User: A lone tyrosine sits near several methionines on the helical face of my target, a bacterial STAS domain-containing protein. I have a nanobody design for that face.

Target: MGPVESNTEMSIEVRNGNLHVRLQGAFGIDTAMILTSHISRRYREGSNVFIHTSGVTTVSPQSREMFQTMLGVYNLPVKHIYLMGEKGFKICHDGGRVIVRNTSGSRKKCGNSCKNCR

Starting nanobody: QVQLQESGGGLVQAGGSLRLSCTTSGLTSGITLLSWFRQAPGEEREFVGAIKTGDGKLDYADSVKGRFTISRDNAKNTFYLQMNSLKTEDTAVYYCAALLLPSRAGLSFAVYWGQGTQVTVSS

Computed backbone of the complex, before any changes:
Amino acid sequence: MGPVESNTEMSIEVRNGNLHVRLQGAFGIDTAMILTSHISRRYREGSNVFIHTSGVTTVSPQSREMFQTMLGVYNLPVKHIYLMGEKGFKICHDGGRVIVRNTSGSRKKCGNSCKNCR
Amino acid sequence: QVQLQESGGGLVQAGGSLRLSCTTSGLTSGITLLSWFRQAPGEEREFVGAIKTGDGKLDYADSVKGRFTISRDNAKNTFYLQMNSLKTEDTAVYYCAALLLPSRAGLSFAVYWGQGTQVTVSS
Repeated sequence: MGPVESNTEMSIEVRNGNLHVRLQGAFGIDTAMILTSHISRRYREGSNVFIHTSGVTTVSPQSREMFQTMLGVYNLPVKHIYLMGEKGFKICHDGGRVIVRNTSGSRKKCGNSCKNCR
Repeated sequence: QVQLQESGGGLVQAGGSLRLSCTTSGLTSGITLLSWFRQAPGEEREFVGAIKTGDGKLDYADSVKGRFTISRDNAKNTFYLQMNSLKTEDTAVYYCAALLLPSRAGLSFAVYWGQGTQVTVSS
């Protein structure tokens, strides 16, 4: 079996003490595994993670479950992980939140979507 | 590059046991996670269990907890899936996978998959 390297590009940086990950391309099982591994390696206790989804083209049906599973594998703090943008609703984990912009450009901390969004 | 090869699959009756092996070769020093997945016909690939290479911590899917056990033999570059109390719904192709950080300069993880081994559980 040849190697399966991620074709999803991720840009990762820290801003004001929080981790920002920008995704480009298809969000699949491999993407979920690699994303959570990068978060696990770089996450600092007490900070937040913002996953920017504007560059996501597709989300496979099982990648959301894989994202949830891998958060558990790495014991990541689900309440500190936010998905930014509309594609976030297709990725969002239990206990997570999706942030989208309204028509005025203001951010809304929670959209209509993760079943637990408040 | 990392290569993975599964073995040990076969036909087994429900309630039986089977042990799968996954041998890793190549540039294995960067492997951070070793895992088992499975895929039944018409289904997407699902997580079975994993071991973190750094601390040996294990994690399992709820559907297999208490029945399946992962272990390693580092001298043989092999890790195992011991499957007990097998059920017909465990029928699938089983894959091992390695999550690798091959270069600090790139800081990009890669996933390597084996070719799979068939497990068939008959009632």

How does the design sit?

Model: The nanobody's CDR3 lies against the target helix bearing Met33, Ile34 and Arg41, while its framework and CDR2 cover the helix running from Gln62 to Tyr74. Numbering is sequential, without an antibody scheme. Every structure here is computed, and each verdict on binding comes from a predicted score for the interface rather than a measurement. The best design so far serves as the template for each variant.

User: What does L101F/V111T do in CDR3?

Model: Leu101 rests against the target's Arg41, and Val111 against its Asp30, Met33 and Ile34. The variant is inferior by the score, with no reliable pose. Added bulk at 101 or a hydroxyl in a largely nonpolar spot at 111 could be responsible.

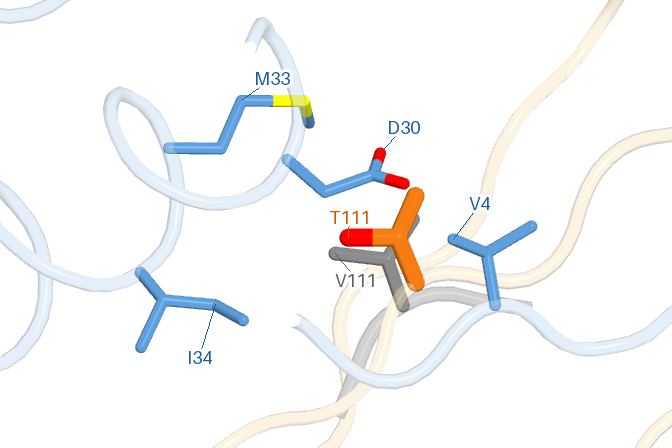
V111T beside target Val4, Asp30, Met33 and Ile34, with the old side chain gray, the new one orange and target residues blue. Each close-up shows one of several predicted models, with close polar atoms joined by dashes; only those that persist from model to model count as bonds in the text.

User: And S108R, in the same loop?

Model: Ser108 only grazes the target's His38. Arginine is expected to reduce affinity. Its placement is uncertain, but a long, charged side chain may be hard to fit there.

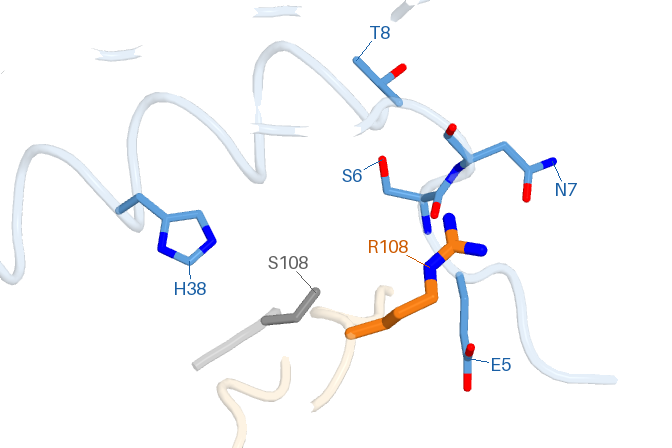
S108R laid onto the template's pose, with target Glu5, Ser6, Asn7, Thr8 and His38.

User: What about K52T in CDR2?

Model: Lys52 hydrogen-bonds to the backbone of the target's Val73. This variant is expected to be a much weaker binder, and the model cannot place it with confidence. Threonine is probably too short to make that bond.

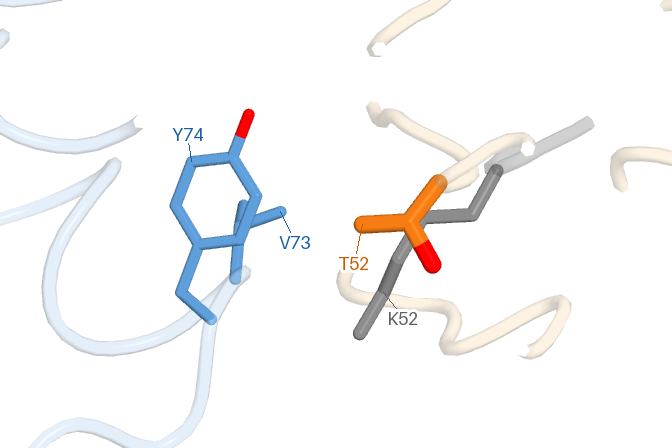
K52T with target Val73 and Tyr74.

User: How does L107K fare?

Model: Leu107, in CDR3, brushes the target's His38. The score hardly moves, so the template stays. Lysine makes the same faint contact, which suggests the position is exposed enough to accept a charge.

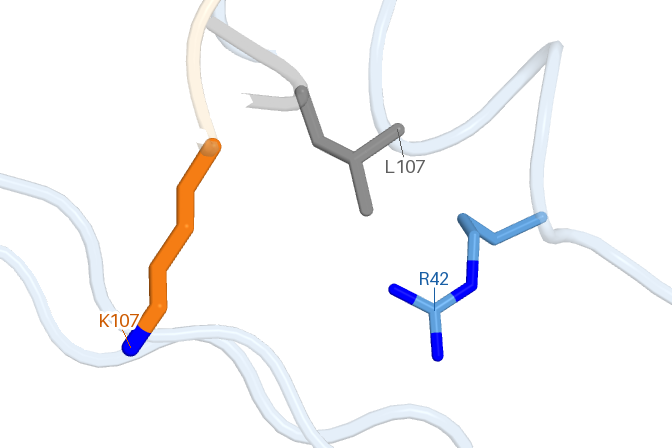
L107K with target Arg42.

User: V111I adds just a methyl group. What happens?

Model: Val111 nestles among the target's Asp30, Met33 and Ile34. Isoleucine is far inferior by the score. No dependable pose emerges, and I infer that the space fits valine with little to spare.

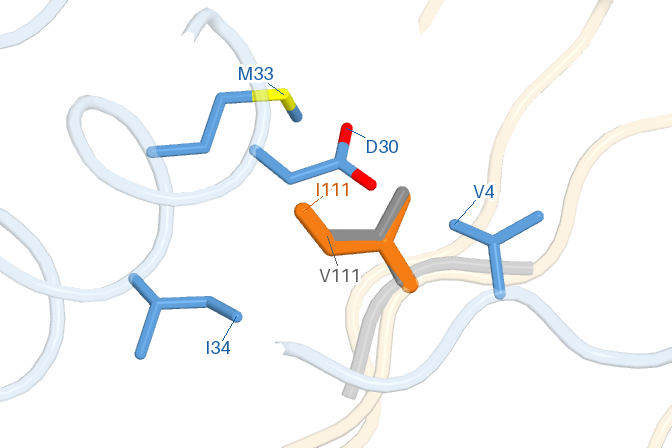
V111I laid onto the template's pose, with target Val4, Asp30, Met33 and Ile34.

User: And F109L/V111M?

Model: Phe109 lies across the target's Ile34, Ser37, His38 and Arg41, next to Val111's patch. The pair is expected to reduce affinity sharply, and the docking becomes uncertain. Methionine may crowd position 111, although this variant cannot separate that from the loss of the ring.

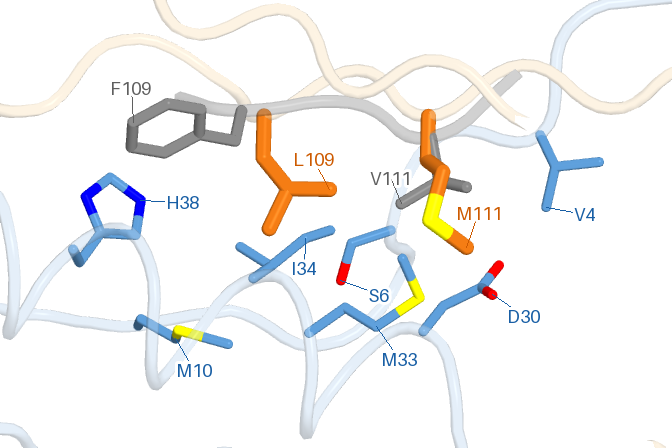
F109L/V111M laid onto the template's pose, with target Val4, Ser6, Met10, Asp30, Met33, Ile34 and His38.

User: What comes of K52S/Y112V?

Model: Lys52 bonds to the target's Val73 backbone, and Tyr112 in CDR3 leans on its Pro3. A weaker binder is expected, without a trustworthy pose. Serine presumably lacks the reach, like threonine, but shrinking Tyr112 may also contribute.

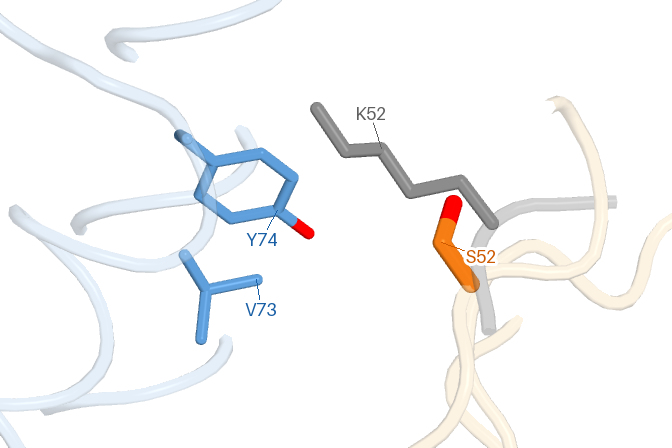
K52S with target Val73 and Tyr74.

User: What about F109I?

Model: Phe109's ring covers the target helix from Ile34 to Arg41. By the score, isoleucine is inferior. Its contacts cannot be read with confidence, but a side chain that branches next to the backbone may sit awkwardly here.

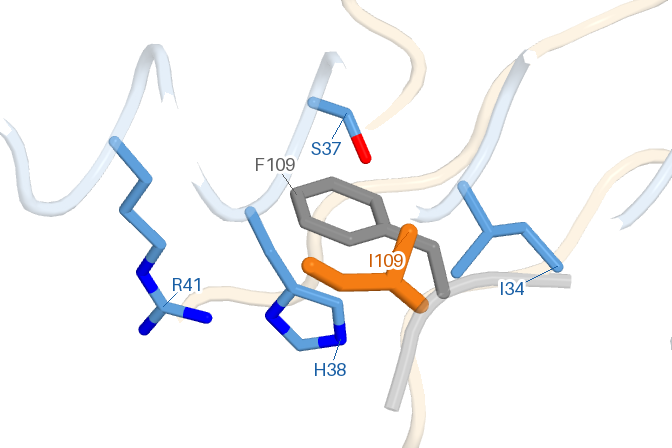
F109I with target Ile34, Ser37, His38 and Arg41.

User: And K52L/V111M together?

Model: These replace the lysine bonded to the target's Val73 and the valine against its Asp30, Met33 and Ile34. Predicted affinity falls steeply, and no convincing pose remains. Leucine's side chain cannot hydrogen-bond and methionine may be too long, so either could be the cause.

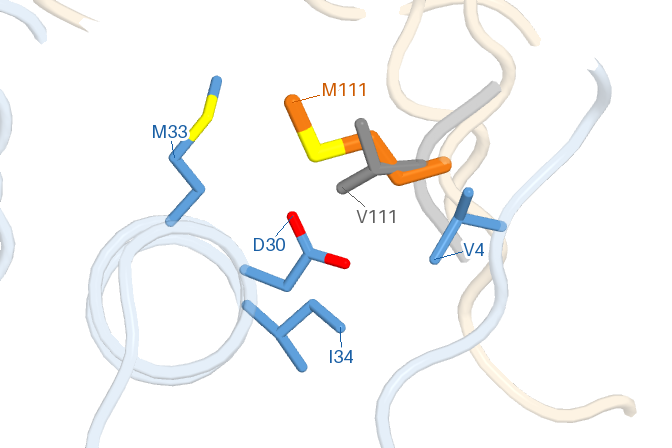
V111M with target Val4, Asp30, Met33 and Ile34.

User: What does T32E do in CDR1?

Model: Thr32 has no steady contact with the target. Glutamate is expected to enhance affinity greatly, and this variant becomes the template. Glu32 hydrogen-bonds to the target's Tyr74 and packs against it. The longer side chain apparently bridges a gap, and its negative charge may suit the nearby Arg41.

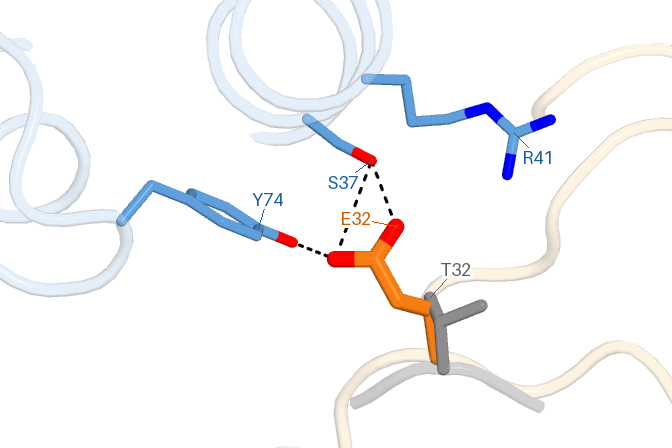
T32E with target Ser37, Arg41 and Tyr74.

User: How about D59Y in CDR2?

Model: Asp59 sits against the target's Val73. Tyrosine is superior by the score, so it joins Glu32 in the template. It keeps that packing and adds a hydrogen bond to the Val73 backbone. A ring with a hydroxyl plausibly suits both the nonpolar side chain and the polar main chain. Elsewhere, the nanobody's Glu44 gains contact with target Pro61 and its Leu99 with Met33, while its Lys52 stops packing on Tyr74.

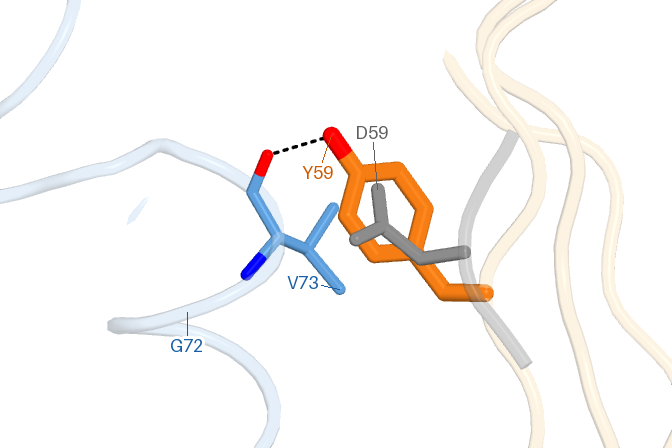
D59Y with target Gly72 and Val73.

User: And L33I/Y59M?

Model: Leu33 in CDR1 touches the target's Met70, and Tyr59 packs and bonds at its Val73. Expected affinity is about unchanged, and neither mutation is kept. Ile33 reaches target Met33, Met70 and Tyr74, while Met59 lies on Gly72 and Val73 without the hydrogen bond.

The nanobody's Lys52 trades its Val73 bond for packing on Tyr74, and its Lys57 bonds to the Gly72 backbone and touches Val73. Its Phe37 leaves target Met33, and its Leu101 leaves Arg41. The gains and losses seem to cancel.

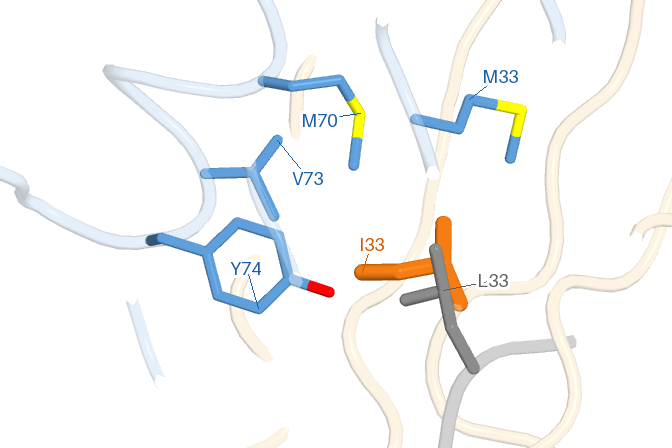
L33I with target Met33, Met70, Val73 and Tyr74.

User: What does F109L do alone?

Model: Phe109 still spans the target's Ile34, Ser37, His38 and Arg41. The variant is level by the score, and the template keeps phenylalanine. Leucine retains all those contacts except Arg41, so a ring appears dispensable. That points toward methionine as the trouble in F109L/V111M, though the template has changed since.

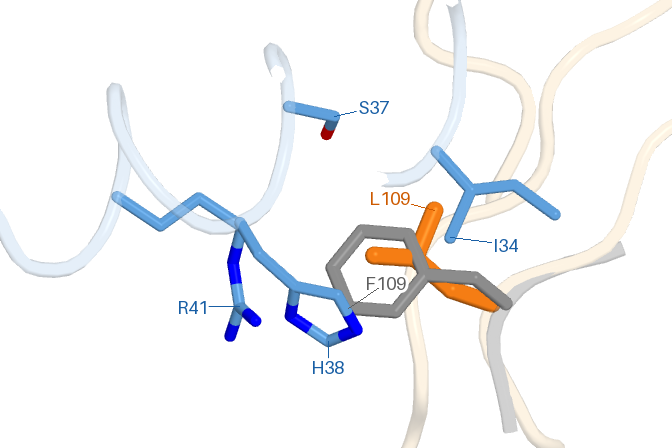
F109L with target Ile34, Ser37, His38 and Arg41.

User: What about P102I/R104P in CDR3?

Model: Neither Pro102 nor Arg104 holds a steady contact with the target. The variant is expected to be a stronger binder, and both mutations enter the template. The new residues make no steady contact either. However, the nanobody's Leu107 now packs on target Arg41 and Arg42, and its Glu44 hydrogen-bonds to Ser60. Its Glu32 loses hydrogen bonds to Ser37 and Tyr74, along with the Tyr74 packing.

Moving the proline may reshape the loop, or removing an arginine may ease repulsion from the target's arginines. Neither mutation can be credited alone.

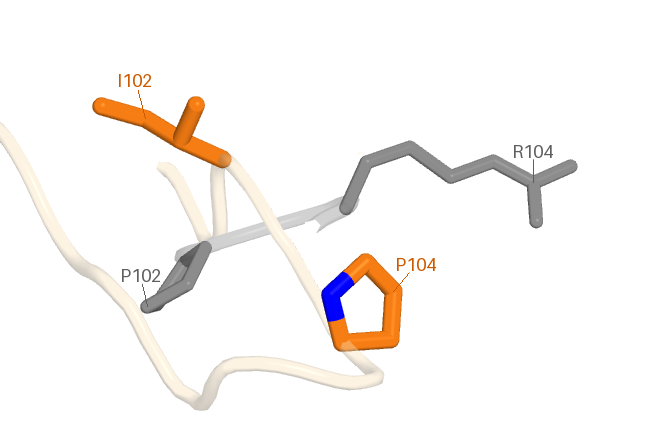
P102I/R104P, with no target residue close enough to be drawn.

User: And A110I/V111K?

Model: Ala110 in CDR3 skims the target's Val4 and Ile34, and Val111 sits on its Asp30, Met33 and Ile34. This pair is expected to reduce affinity drastically, so the template stands. The pose is unresolved. Despite the nearby Asp30, lysine may be too long and polar for the spot, and Ile110 could add crowding.

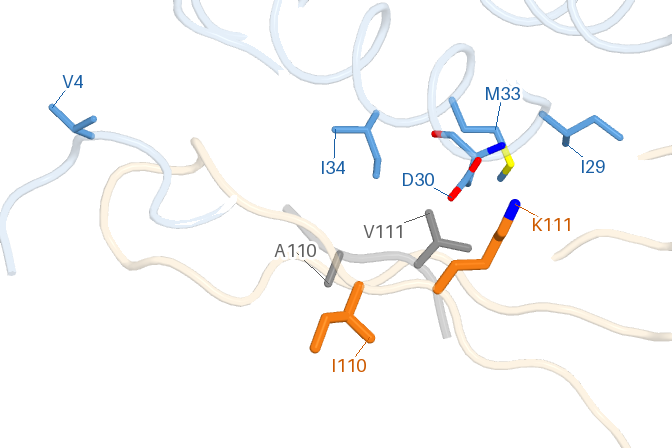
A110I/V111K with target Val4, Ile29, Asp30, Met33 and Ile34.

User: Which design is best overall?

Model: The one carrying T32E/D59Y/P102I/R104P. It is far superior to the start by the score, and its interface is confidently modelled.

Final nanobody: QVQLQESGGGLVQAGGSLRLSCTTSGLTSGIELLSWFRQAPGEEREFVGAIKTGDGKLYYADSVKGRFTISRDNAKNTFYLQMNSLKTEDTAVYYCAALLLISPAGLSFAVYWGQGTQVTVSS

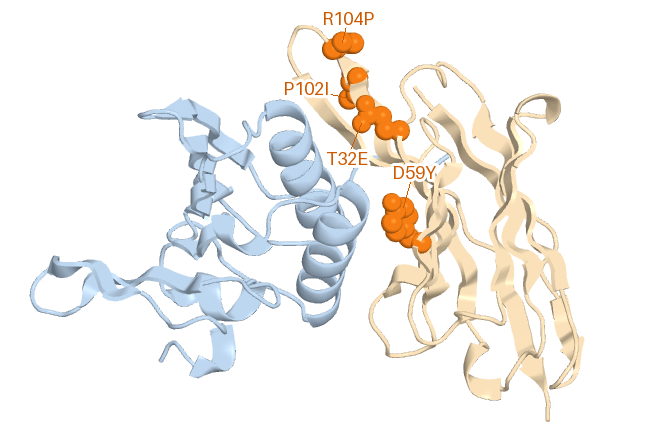
The whole final complex, with the target pale blue, the nanobody pale orange and side chains that differ from the start as orange spheres.

User: So what does this target want from a binder?

Model: The predictions favor a nonpolar center with polar contacts around it. In CDR3, Val111 fits against target Asp30, Met33 and Ile34, Leu99 meets Met33, and Phe109 covers Ile34, Ser37 and His38, where leucine also serves. The nanobody's Leu33 meets target Met70, while its framework Phe37, Phe47 and Trp113 together cover Ile29, Met66 and Thr69.

At the edges, the predictions favor glutamate at 32, which ends up in a salt bridge with target Arg41, and long hydrogen-bond donors, Lys52 and Tyr59, at the Val73 backbone. Framework Glu44 bonds to target Ser60 and the Gln62 backbone, and Trp113 to Asp30. Ile102 and Pro104 are favored as a pair, apparently acting indirectly.

The changes to avoid are short side chains at 52, arginine at 108, isoleucine at 109 and replacements for Val111. Every variant altering that valine is predicted to bind more weakly, although only V111I tests the position alone.